# Tuning an antibody against the dystrophin calponin-homology domain

The target is a calponin-homology domain of human dystrophin, a protein that links the actin cytoskeleton to the muscle cell membrane. The site is a mostly helical surface, where aromatic and aliphatic side chains lie alongside polar ones.

Target sequence: DVQKKTFTKWVNAQFSKFGKQHIENLFSDLQDGRRLLDLLEGLTGQKLPKEKGSTRVHALNNVNKALRVLQNNNVDLVNIGSTDIVDGNHKLTLGLIWNIILHWQ

Starting antibody Fv: VH: EVQLVQSGAEVKKPGASVKVSCKASGYEFIMYIIHWVRQAPGQGLEWIGYIQPVWDTRTYARKFQGRVTMTADTSTSTVYMELSSLRSEDTAVYYCARTRTPKYNDLGYWGQGTLVTVSS VL: DVQVTQSPSSLSASVGDRVTITCRSSQSLLDSSGKNLLSWYLHKPGKAPQLLIYEASNRASGVPDRFSGSGSGTDFTLTISSLQPEDFATYYCQQTYEVPLTFGQGTKVEIK

Computed backbone of the complex, before any changes:
């Protein structure tokens, strides 16, 4: 999938700038919200603490925090919820990353 | 270095079609929008339309609806513009241009242009 | 459709002159994020157009600082503070607020 490859490459270019580990699979590696918070921390300069646990509720809280940061930065998030990302929905995960790209690229 | 390299000049008869290519390099092809703009002799710049490869969507100026088709080939990083039912008024230099950013439509990078001459 | 109109259509100037070109839009080009979506291009025959100014006032990469853009809403100006020999060209404004992305008719700057 061309979008998956291209968006993964963009995210990893950001992580290289921030000195953070690369992701391998865009759809699964963002599910717990931790790598999204890493990405947004680097892009915004804000400290974004992660949940200390690894349950589904912790993942949803991490993703909800990420979505709130994006909303506060005027990123369009119509029809993207935290459950979509935690469940690894391909279309909505791609949409989320694209909106991040539009804002920061 | 971002580059857009267009196919060579074309001479066509009225009623024919022309397909101009624009090969992109130096950037992530699908992330940016490619526009087509033309300039007829003695005239200003005229916007034809654009294609957004990331979602395979396109938008054309009303004047060209029904006569223009834009396509993208992601495997070769090439955009094509085909203009059919050519008339003498379609004689122009045709440019492809890439947006400066993925979001905004200011045209930061331009191909060298392709002269299309339509004559009987 | 949004129309943009340039003035003058042509002008003659000497090297070192200050040159101003205006662009007027049939409606406001101010978007919801506070950006004025108006661009300026330089175009010489046989060459591709070159982006000079984006978002009304930002110089594109590599554009000399003698070029500046100003204005907001419906009225915009391109200024060349001290005209150089390479600046004799045709200049176009373009609104990028909504499709179709219309250009002004052009302003030809000639040496005199």
């Amino acid at each position: 999938d061309v979008q998956k490859k291209t968006f993964t490459k963009w995210v990893n270019a950001q992580f290289s700038k921030f000195g953070k580990q690369h992701i391998e699979n865009l759809f699964s590696d963002l599910q717990d919200g931790r790598r999204l918070l890493d990405l947004l921390e680097g892009l915004t300069g804000q400290k974004l603490p992660k949940e200390k646990g690894s349950t589904r509720v912790h993942a949803l809280n991490n993703v909800n925090k990420a979505l709130r940061v994006l909303q506060n930065n005027n990123v369009d998030l119509v029809n993207i919820g935290s459950t979509d990302i935690v469940d690894g929905n391909h279309k909505l995960t791609l949409g989320l990353i694209w909106n991040i790209i539009l804002h920061w690229q | 270095e971002v580059q857009l390299v267009q196919s060579g000049a074309e001479v066509k008869k009225p009623g024919a079609s022309v397909k101009v290519s624009c090969k992109a390099s130096g950037y992530e092809f699908i992330m940016y929008i490619i526009h087509w703009v033309r300039q007829a002799p003695g005239q200003g710049l005229e916007w034809i339309g654009y294609i957004q490869p990331v979602w395979d969507t396109r938008t054309y100026a009303r004047k060209f609806q029904g006569r223009v088709t834009m396509t993208a080939d992601t495997s070769t990083s090439t955009v094509y513009m085909e203009l059919s039912s050519l008339r003498s008024e379609d004689t122009a230099v045709y440019y492809c241009a890439r947006t400066r950013t993925p979001k905004y439509n200011d045209l930061g990078y331009w191909g060298q242009g392709t002269l299309v001459t339509v004559s009987s | 459709d949004v129309q943009v109109t340039q003035s003058p259509s042509s002008l003659s100037a000497s090297v070192g002159d200050r040159v101003t070109i205006t662009c007027r839009s049939s409606q406001s080009l101010l978007d919801s994020s506070g950006k004025n979506l108006l661009s300026w291009y330089l175009h010489k025959p046989g060459k591709a157009p070159q982006l000079l100014i984006y978002e009304a006032s930002n110089r594109a990469s590599g554009v000399p600082d003698r070029f500046s853009g100003s204005g907001s809403g419906t009225d915009f100006t391109l200024t060349i503070s001290s005209l150089q020999p390479e600046d004799f060209a045709t200049y176009y404004c373009q609104q990028t607020y909504e499709v179709p992305l219309t250009f002004g008719q052009g302003t030809k700057v000639e040496i005199k």

Residues are numbered sequentially along each chain, and antibody residues are marked VH or VL. The site includes target Val2, Gln3, Thr6, Phe7, Lys9, Trp10, Leu94, Trp98, Ile101 and Leu102 in helices, and Gln105 in a loop. All structures and outcomes here are computed predictions, untested by experiment.

## 1. VH Met31Leu

Problem: What does VH Met31Leu, in CDR-H1, do to the starting design?

Solution: Predicted binding is about the same, so methionine stays. The flexible methionine rests against target Thr6, Trp10 and Gln105, whereas branched leucine meets Thr6, Phe7 and Ile101. VH Ile30 also loses its contact with target Gln3. One set of packing partners seems to be traded for another of similar value.

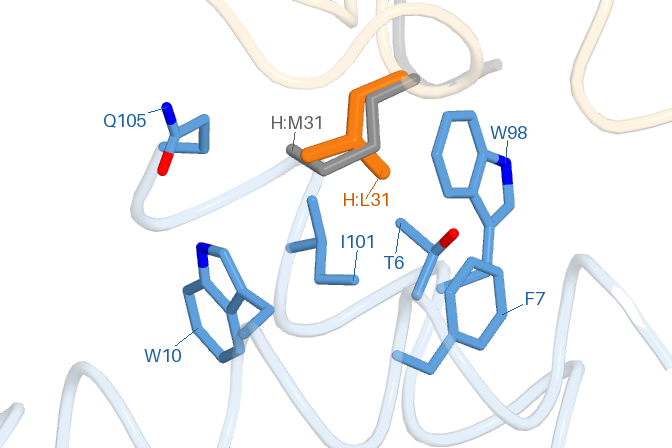
VH Met31Leu near target Thr6, Phe7, Trp10 and Ile101, with the old side chain gray, the new one orange and target residues blue. Dashes in these pictures mark polar contacts in a single prediction; only those that persist from model to model count as bonds in the text.

## 2. VH Trp55Phe with VL Glu98Arg and Val99Thr

Problem: How does VH Trp55Phe in CDR-H2 fare alongside VL Glu98Arg and Val99Thr in CDR-L3?

Solution: The predicted effect is negative, and the mutations are dropped. Tryptophan lies against target Phe7 and Trp98, but the smaller phenylalanine reaches only Trp98. Packing against target Gln3 passes from VH Ile30 to VH Val54. Neither VL position touches the target consistently, before or after. That makes the ring change a suspect, though this design cannot separate the three.

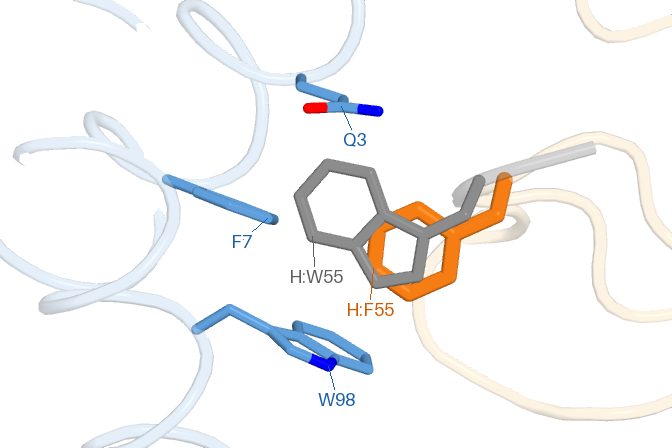
VH Trp55Phe beside target Gln3, Phe7 and Trp98.

## 3. VH Thr57Ile

Problem: What follows from VH Thr57Ile in CDR-H2?

Solution: A large predicted loss follows, so threonine remains. It has no stable contact with the target, yet with isoleucine the antibody can no longer be placed reliably. Exchanging a hydroxyl for hydrocarbon may disturb the loop, but the contacts offer no explanation.

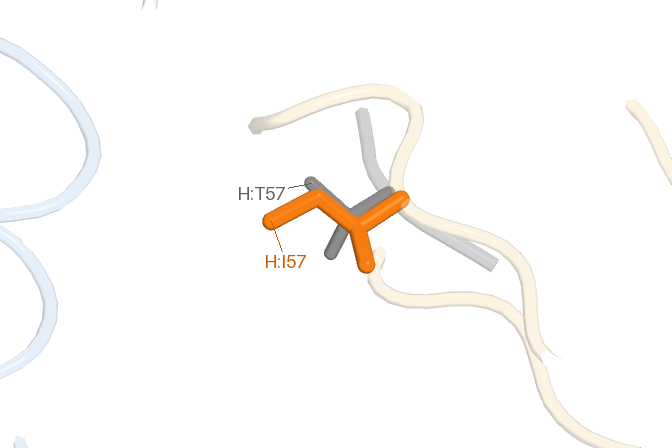
VH Thr57Ile with the old and new antibodies superimposed and no target residue close enough to draw.

## 4. VH Met31Leu and Arg58Lys with VL Tyr97Leu

Problem: What happens when VH Met31Leu is joined by VH Arg58Lys in CDR-H2 and VL Tyr97Leu in CDR-L3?

Solution: Predicted binding is stronger, and this becomes the best design so far. VH Leu31 again keeps target Thr6 and exchanges Trp10 and Gln105 for the hydrophobic Phe7 and Ile101. The other two positions make no lasting target contact in either form. Since VH Met31Leu alone is neutral, the gain probably involves one or both of its companions, by a route the contacts do not reveal.

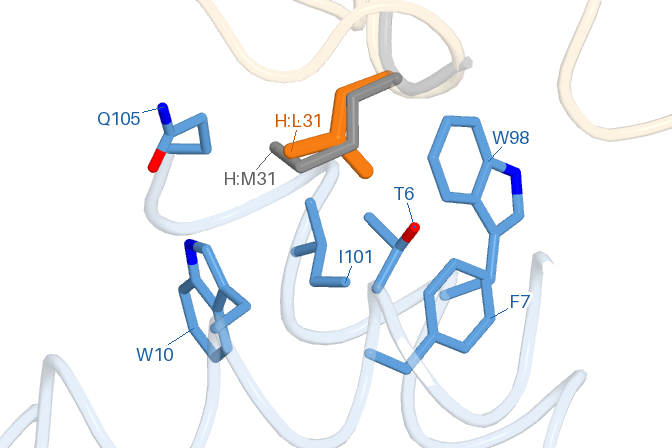
VH Met31Leu among target Thr6, Phe7, Trp10, Ile101 and Gln105.

## 5. VH Leu31Tyr, Gln52Ile and Pro102Tyr

Problem: What comes of changing all three VH loops with Leu31Tyr, Gln52Ile and Pro102Tyr?

Solution: Predicted binding is far weaker, and none is kept. Beforehand, VH Leu31 sits against target Thr6, Phe7 and Ile101, VH Gln52 grazes target Trp98, and VH Pro102 leans on target Gln105. Afterwards the modelled complex is too uncertain to read. The tyrosines may crowd the site, or losing proline may loosen CDR-H3, but no single mutation can be blamed.

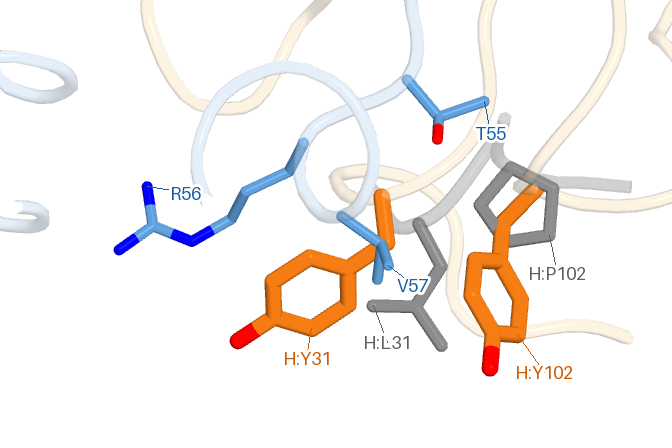
VH Pro102Tyr and Leu31Tyr, with the old antibody superimposed on the new, near target Thr55, Arg56 and Val57.

## 6. VH Lys103Arg

Problem: Does VH Lys103Arg, in CDR-H3, alter predicted binding?

Solution: There is no appreciable change, and lysine stays. Lysine only brushes target Leu102, while arginine packs against it and forms a hydrogen bond to target His103. The cost of desolvating and ordering a long charged side chain may offset these additions.

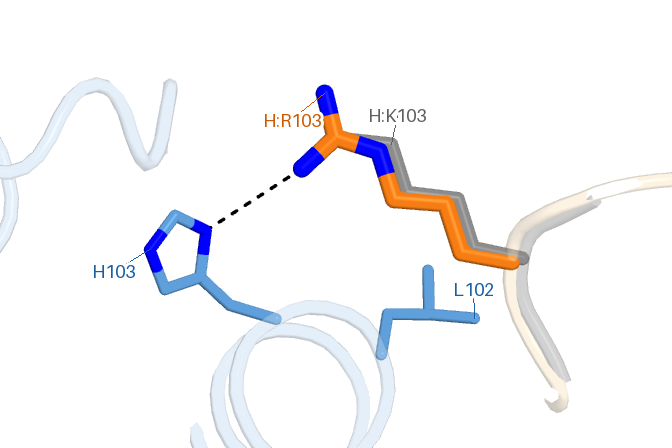
VH Lys103Arg beside target Leu102 and His103.

## 7. VH Glu28Asp

Problem: What is the effect of VH Glu28Asp in CDR-H1?

Solution: The predicted effect is strongly negative, so glutamate is retained. Both acids pack against target Lys9 and form a salt bridge with it, and VH Tyr32 even gains packing against target Gln105. Aspartate is one methylene shorter and might hold the bridge in a poorer geometry, but the contacts alone do not account for the loss.

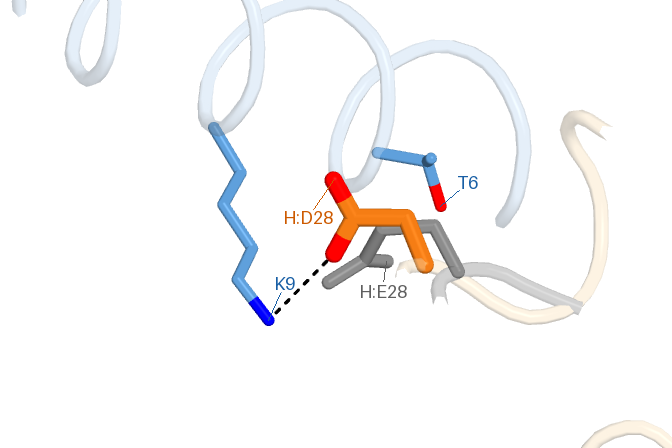
VH Glu28Asp next to target Thr6 and Lys9.

## 8. VH Ile30Asn, Gln52Phe and Val54Trp

Problem: How do VH Ile30Asn in CDR-H1 and VH Gln52Phe and Val54Trp in CDR-H2 act together?

Solution: They bring a large predicted loss and are discarded. In the best design so far, VH Ile30 covers target Val2, Gln3 and Thr6, and VH Gln52 skims target Trp98. VH Val54 nestles against target Phe7 and Trp98, with a backbone hydrogen bond to Gln3. The mutant has no dependable placement on the target. Polar asparagine may spoil hydrophobic packing and the large rings may not fit, though their separate effects are unknown.

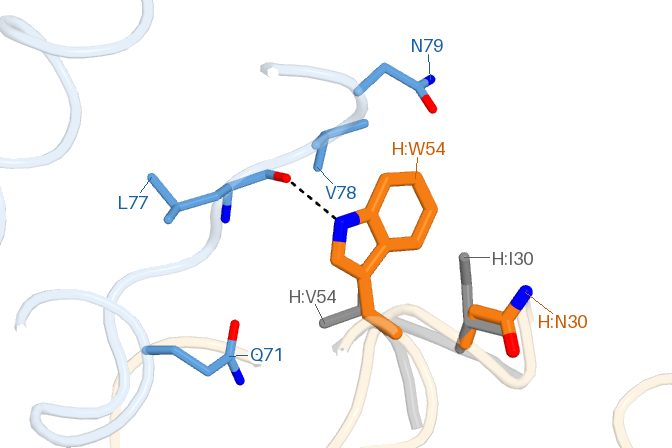
VH Val54Trp and Ile30Asn, with the old antibody superimposed on the new, near target Gln71, Leu77, Val78 and Asn79.

## 9. VH Trp55Phe

Problem: What does VH Trp55Phe do by itself?

Solution: Predicted binding is weaker, so tryptophan stays. Phenylalanine keeps target Trp98 and picks up Gln3, but both it and VH Leu31 lose touch with target Phe7. This echoes design 2, although a lost contact that accompanies a result need not be its cause.

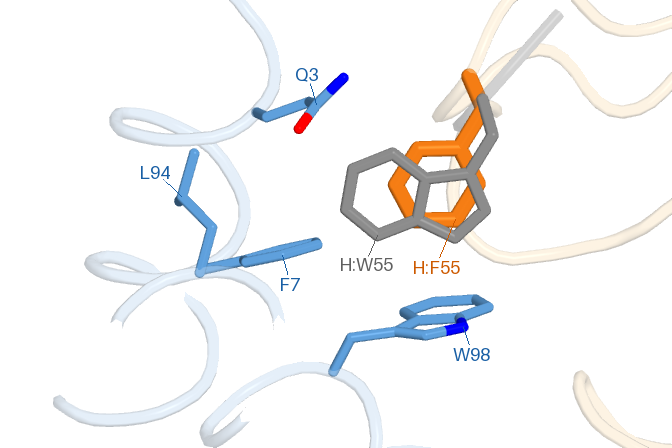
VH Trp55Phe with target Gln3, Phe7, Leu94 and Trp98.

## 10. VL Glu98Lys

Problem: How does the charge reversal VL Glu98Lys, in CDR-L3, turn out?

Solution: It gives a slight predicted gain and is carried forward. Neither side chain has a persistent target contact. A longer-range electrostatic effect or a change in the loop is possible, but both are conjecture.

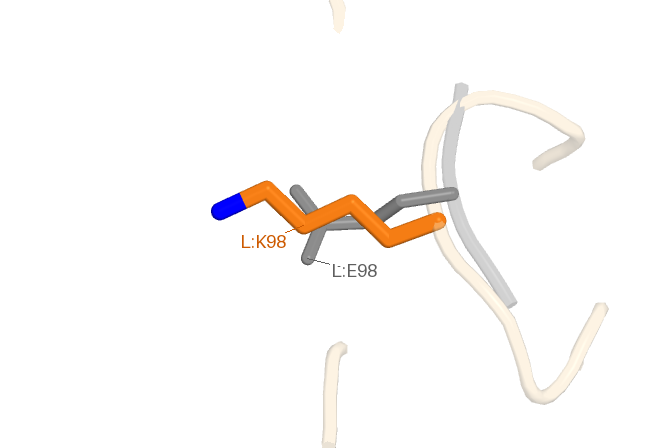
VL Glu98Lys, with no target residue near enough to show.

## 11. VH Gln52Lys

Problem: What results from adding a positive charge to CDR-H2 with VH Gln52Lys?

Solution: The predicted effect is positive, and lysine joins the best design so far. Glutamine's marginal contact with target Trp98 disappears, and lysine finds no steady partner on the target. Nearby, VH Trp55 gains packing against target Gln3, so the benefit may come indirectly, through how the loop sits.

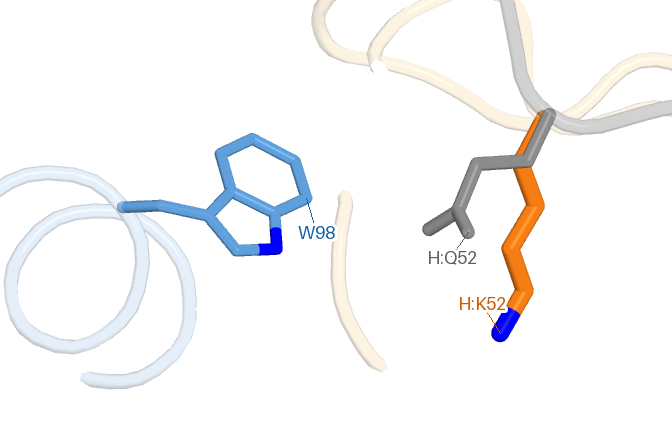
VH Gln52Lys near target Trp98.

## 12. VH Lys52Gln, Pro53Leu and Lys58Arg

Problem: What if two CDR-H2 reversions, VH Lys52Gln and Lys58Arg, accompany VH Pro53Leu?

Solution: The result is a predicted loss, and the set is dropped. VH Gln52 again grazes target Trp98, while VH positions 53 and 58 remain without stable target contacts. In CDR-H1, VH Ile30 loses target Gln3 and VH Leu31 loses target Phe7. Undoing design 11 plausibly contributes, and removing proline may relax the loop, but the effects are not separated.

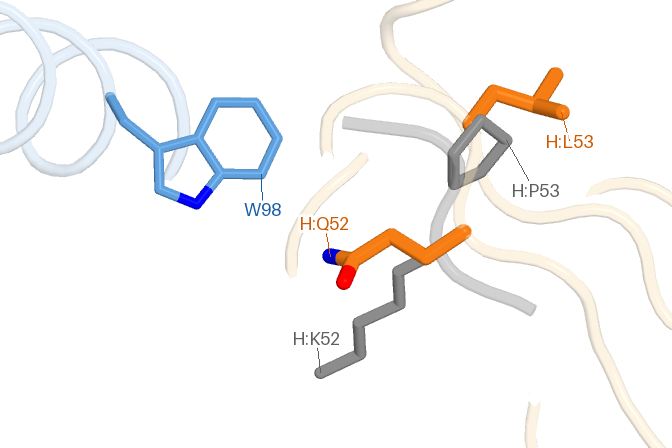
VH Lys52Gln and Pro53Leu near target Trp98.

## 13. VH Thr101Ser

Problem: How does the design respond to VH Thr101Ser in CDR-H3?

Solution: Predicted binding holds level, and threonine is kept. Both residues make only glancing contact with target Gln105, which suggests that threonine's extra methyl group matters little here.

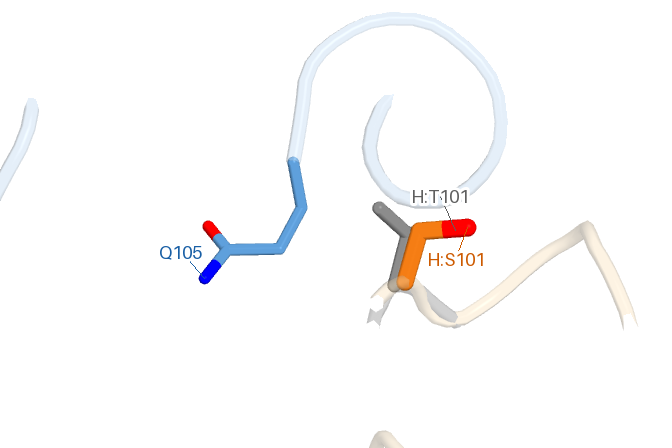
VH Thr101Ser beside target Gln105.

## 14. VH Trp55Asp

Problem: What happens when VH Trp55Asp replaces an aromatic side chain with a small acid?

Solution: The predicted effect is roughly neutral, and tryptophan remains. Its packing against target Gln3, Phe7 and Trp98 gives way to aspartate's faint touch on Gln3. Meanwhile VH Glu28 gains packing against target Thr6, and VH Val54 against target Gln3, which may compensate. Since aspartate gives up more than phenylalanine does, reduced size or lost contact with target Phe7 cannot alone explain design 9, although the surrounding sequence has also changed.

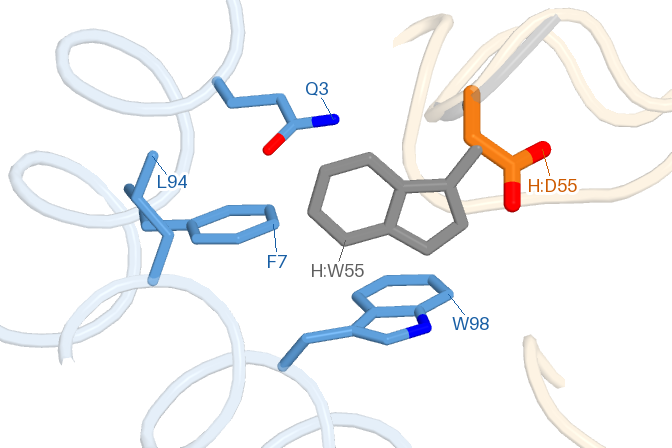
VH Trp55Asp with target Gln3, Phe7, Leu94 and Trp98.

## 15. VH Leu31Met

Problem: What does restoring methionine with VH Leu31Met do in this setting?

Solution: Predicted binding is essentially unchanged, so leucine stays. Methionine keeps target Thr6 and trades Phe7 and Ile101 for Trp10, Trp98 and Gln105, while VH Pro102 also reaches target Trp98. As in design 1, this patch seems to accept either hydrophobic side chain.

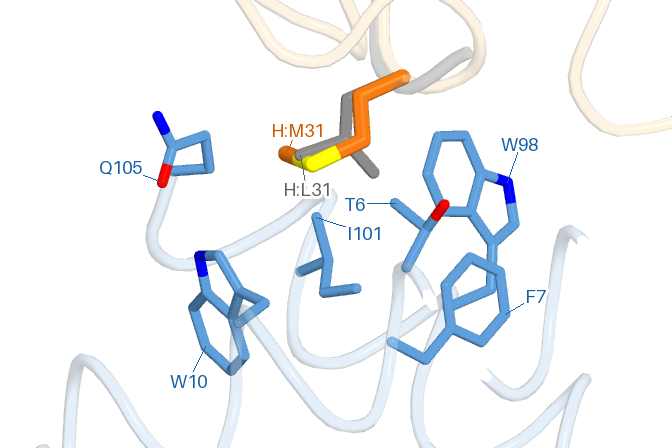
VH Leu31Met among target Thr6, Phe7, Trp10, Trp98, Ile101 and Gln105.

## The best design overall

Design 11 is the best, with far stronger predicted binding than the start and a confidently modelled interface. It carries VH Met31Leu, Gln52Lys and Arg58Lys, plus VL Tyr97Leu and Glu98Lys.

Final sequence: VH: EVQLVQSGAEVKKPGASVKVSCKASGYEFILYIIHWVRQAPGQGLEWIGYIKPVWDTKTYARKFQGRVTMTADTSTSTVYMELSSLRSEDTAVYYCARTRTPKYNDLGYWGQGTLVTVSS VL: DVQVTQSPSSLSASVGDRVTITCRSSQSLLDSSGKNLLSWYLHKPGKAPQLLIYEASNRASGVPDRFSGSGSGTDFTLTISSLQPEDFATYYCQQTLKVPLTFGQGTKVEIK

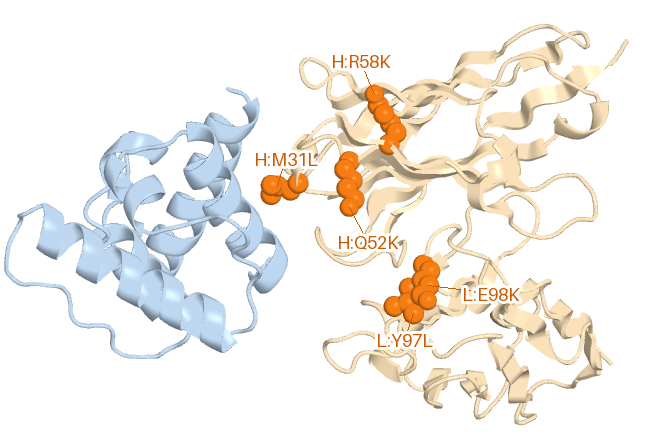
The final complex, with the target pale blue, the antibody pale orange and side chains that differ from the start as orange spheres.

## What does this target want from a binder?

The predictions favor an interface carried by VH, chiefly CDR-H1 and CDR-H2. In CDR-H1, that means glutamate at VH 28 to pair with target Lys9, isoleucine at VH 30 against target Val2, Gln3 and Thr6, and leucine or methionine at VH 31. In CDR-H2, compact VH Val54 and aromatic VH Trp55 cover target Phe7 and Trp98, although aspartate at VH 55 does about as well. VH Tyr32 hydrogen-bonds to target Gln105, VH Pro102 packs against the same residue, and framework VH Thr74 meets target Val2.

Residues without steady target contacts matter too: the predictions favor lysine at VH 52, threonine over isoleucine at VH 57 and, slightly, lysine at VL 98. They disfavor the seemingly conservative VH Glu28Asp and Trp55Phe, as well as the combinations that put bulky aromatics at VH 31 and 102 or at VH 52 and 54.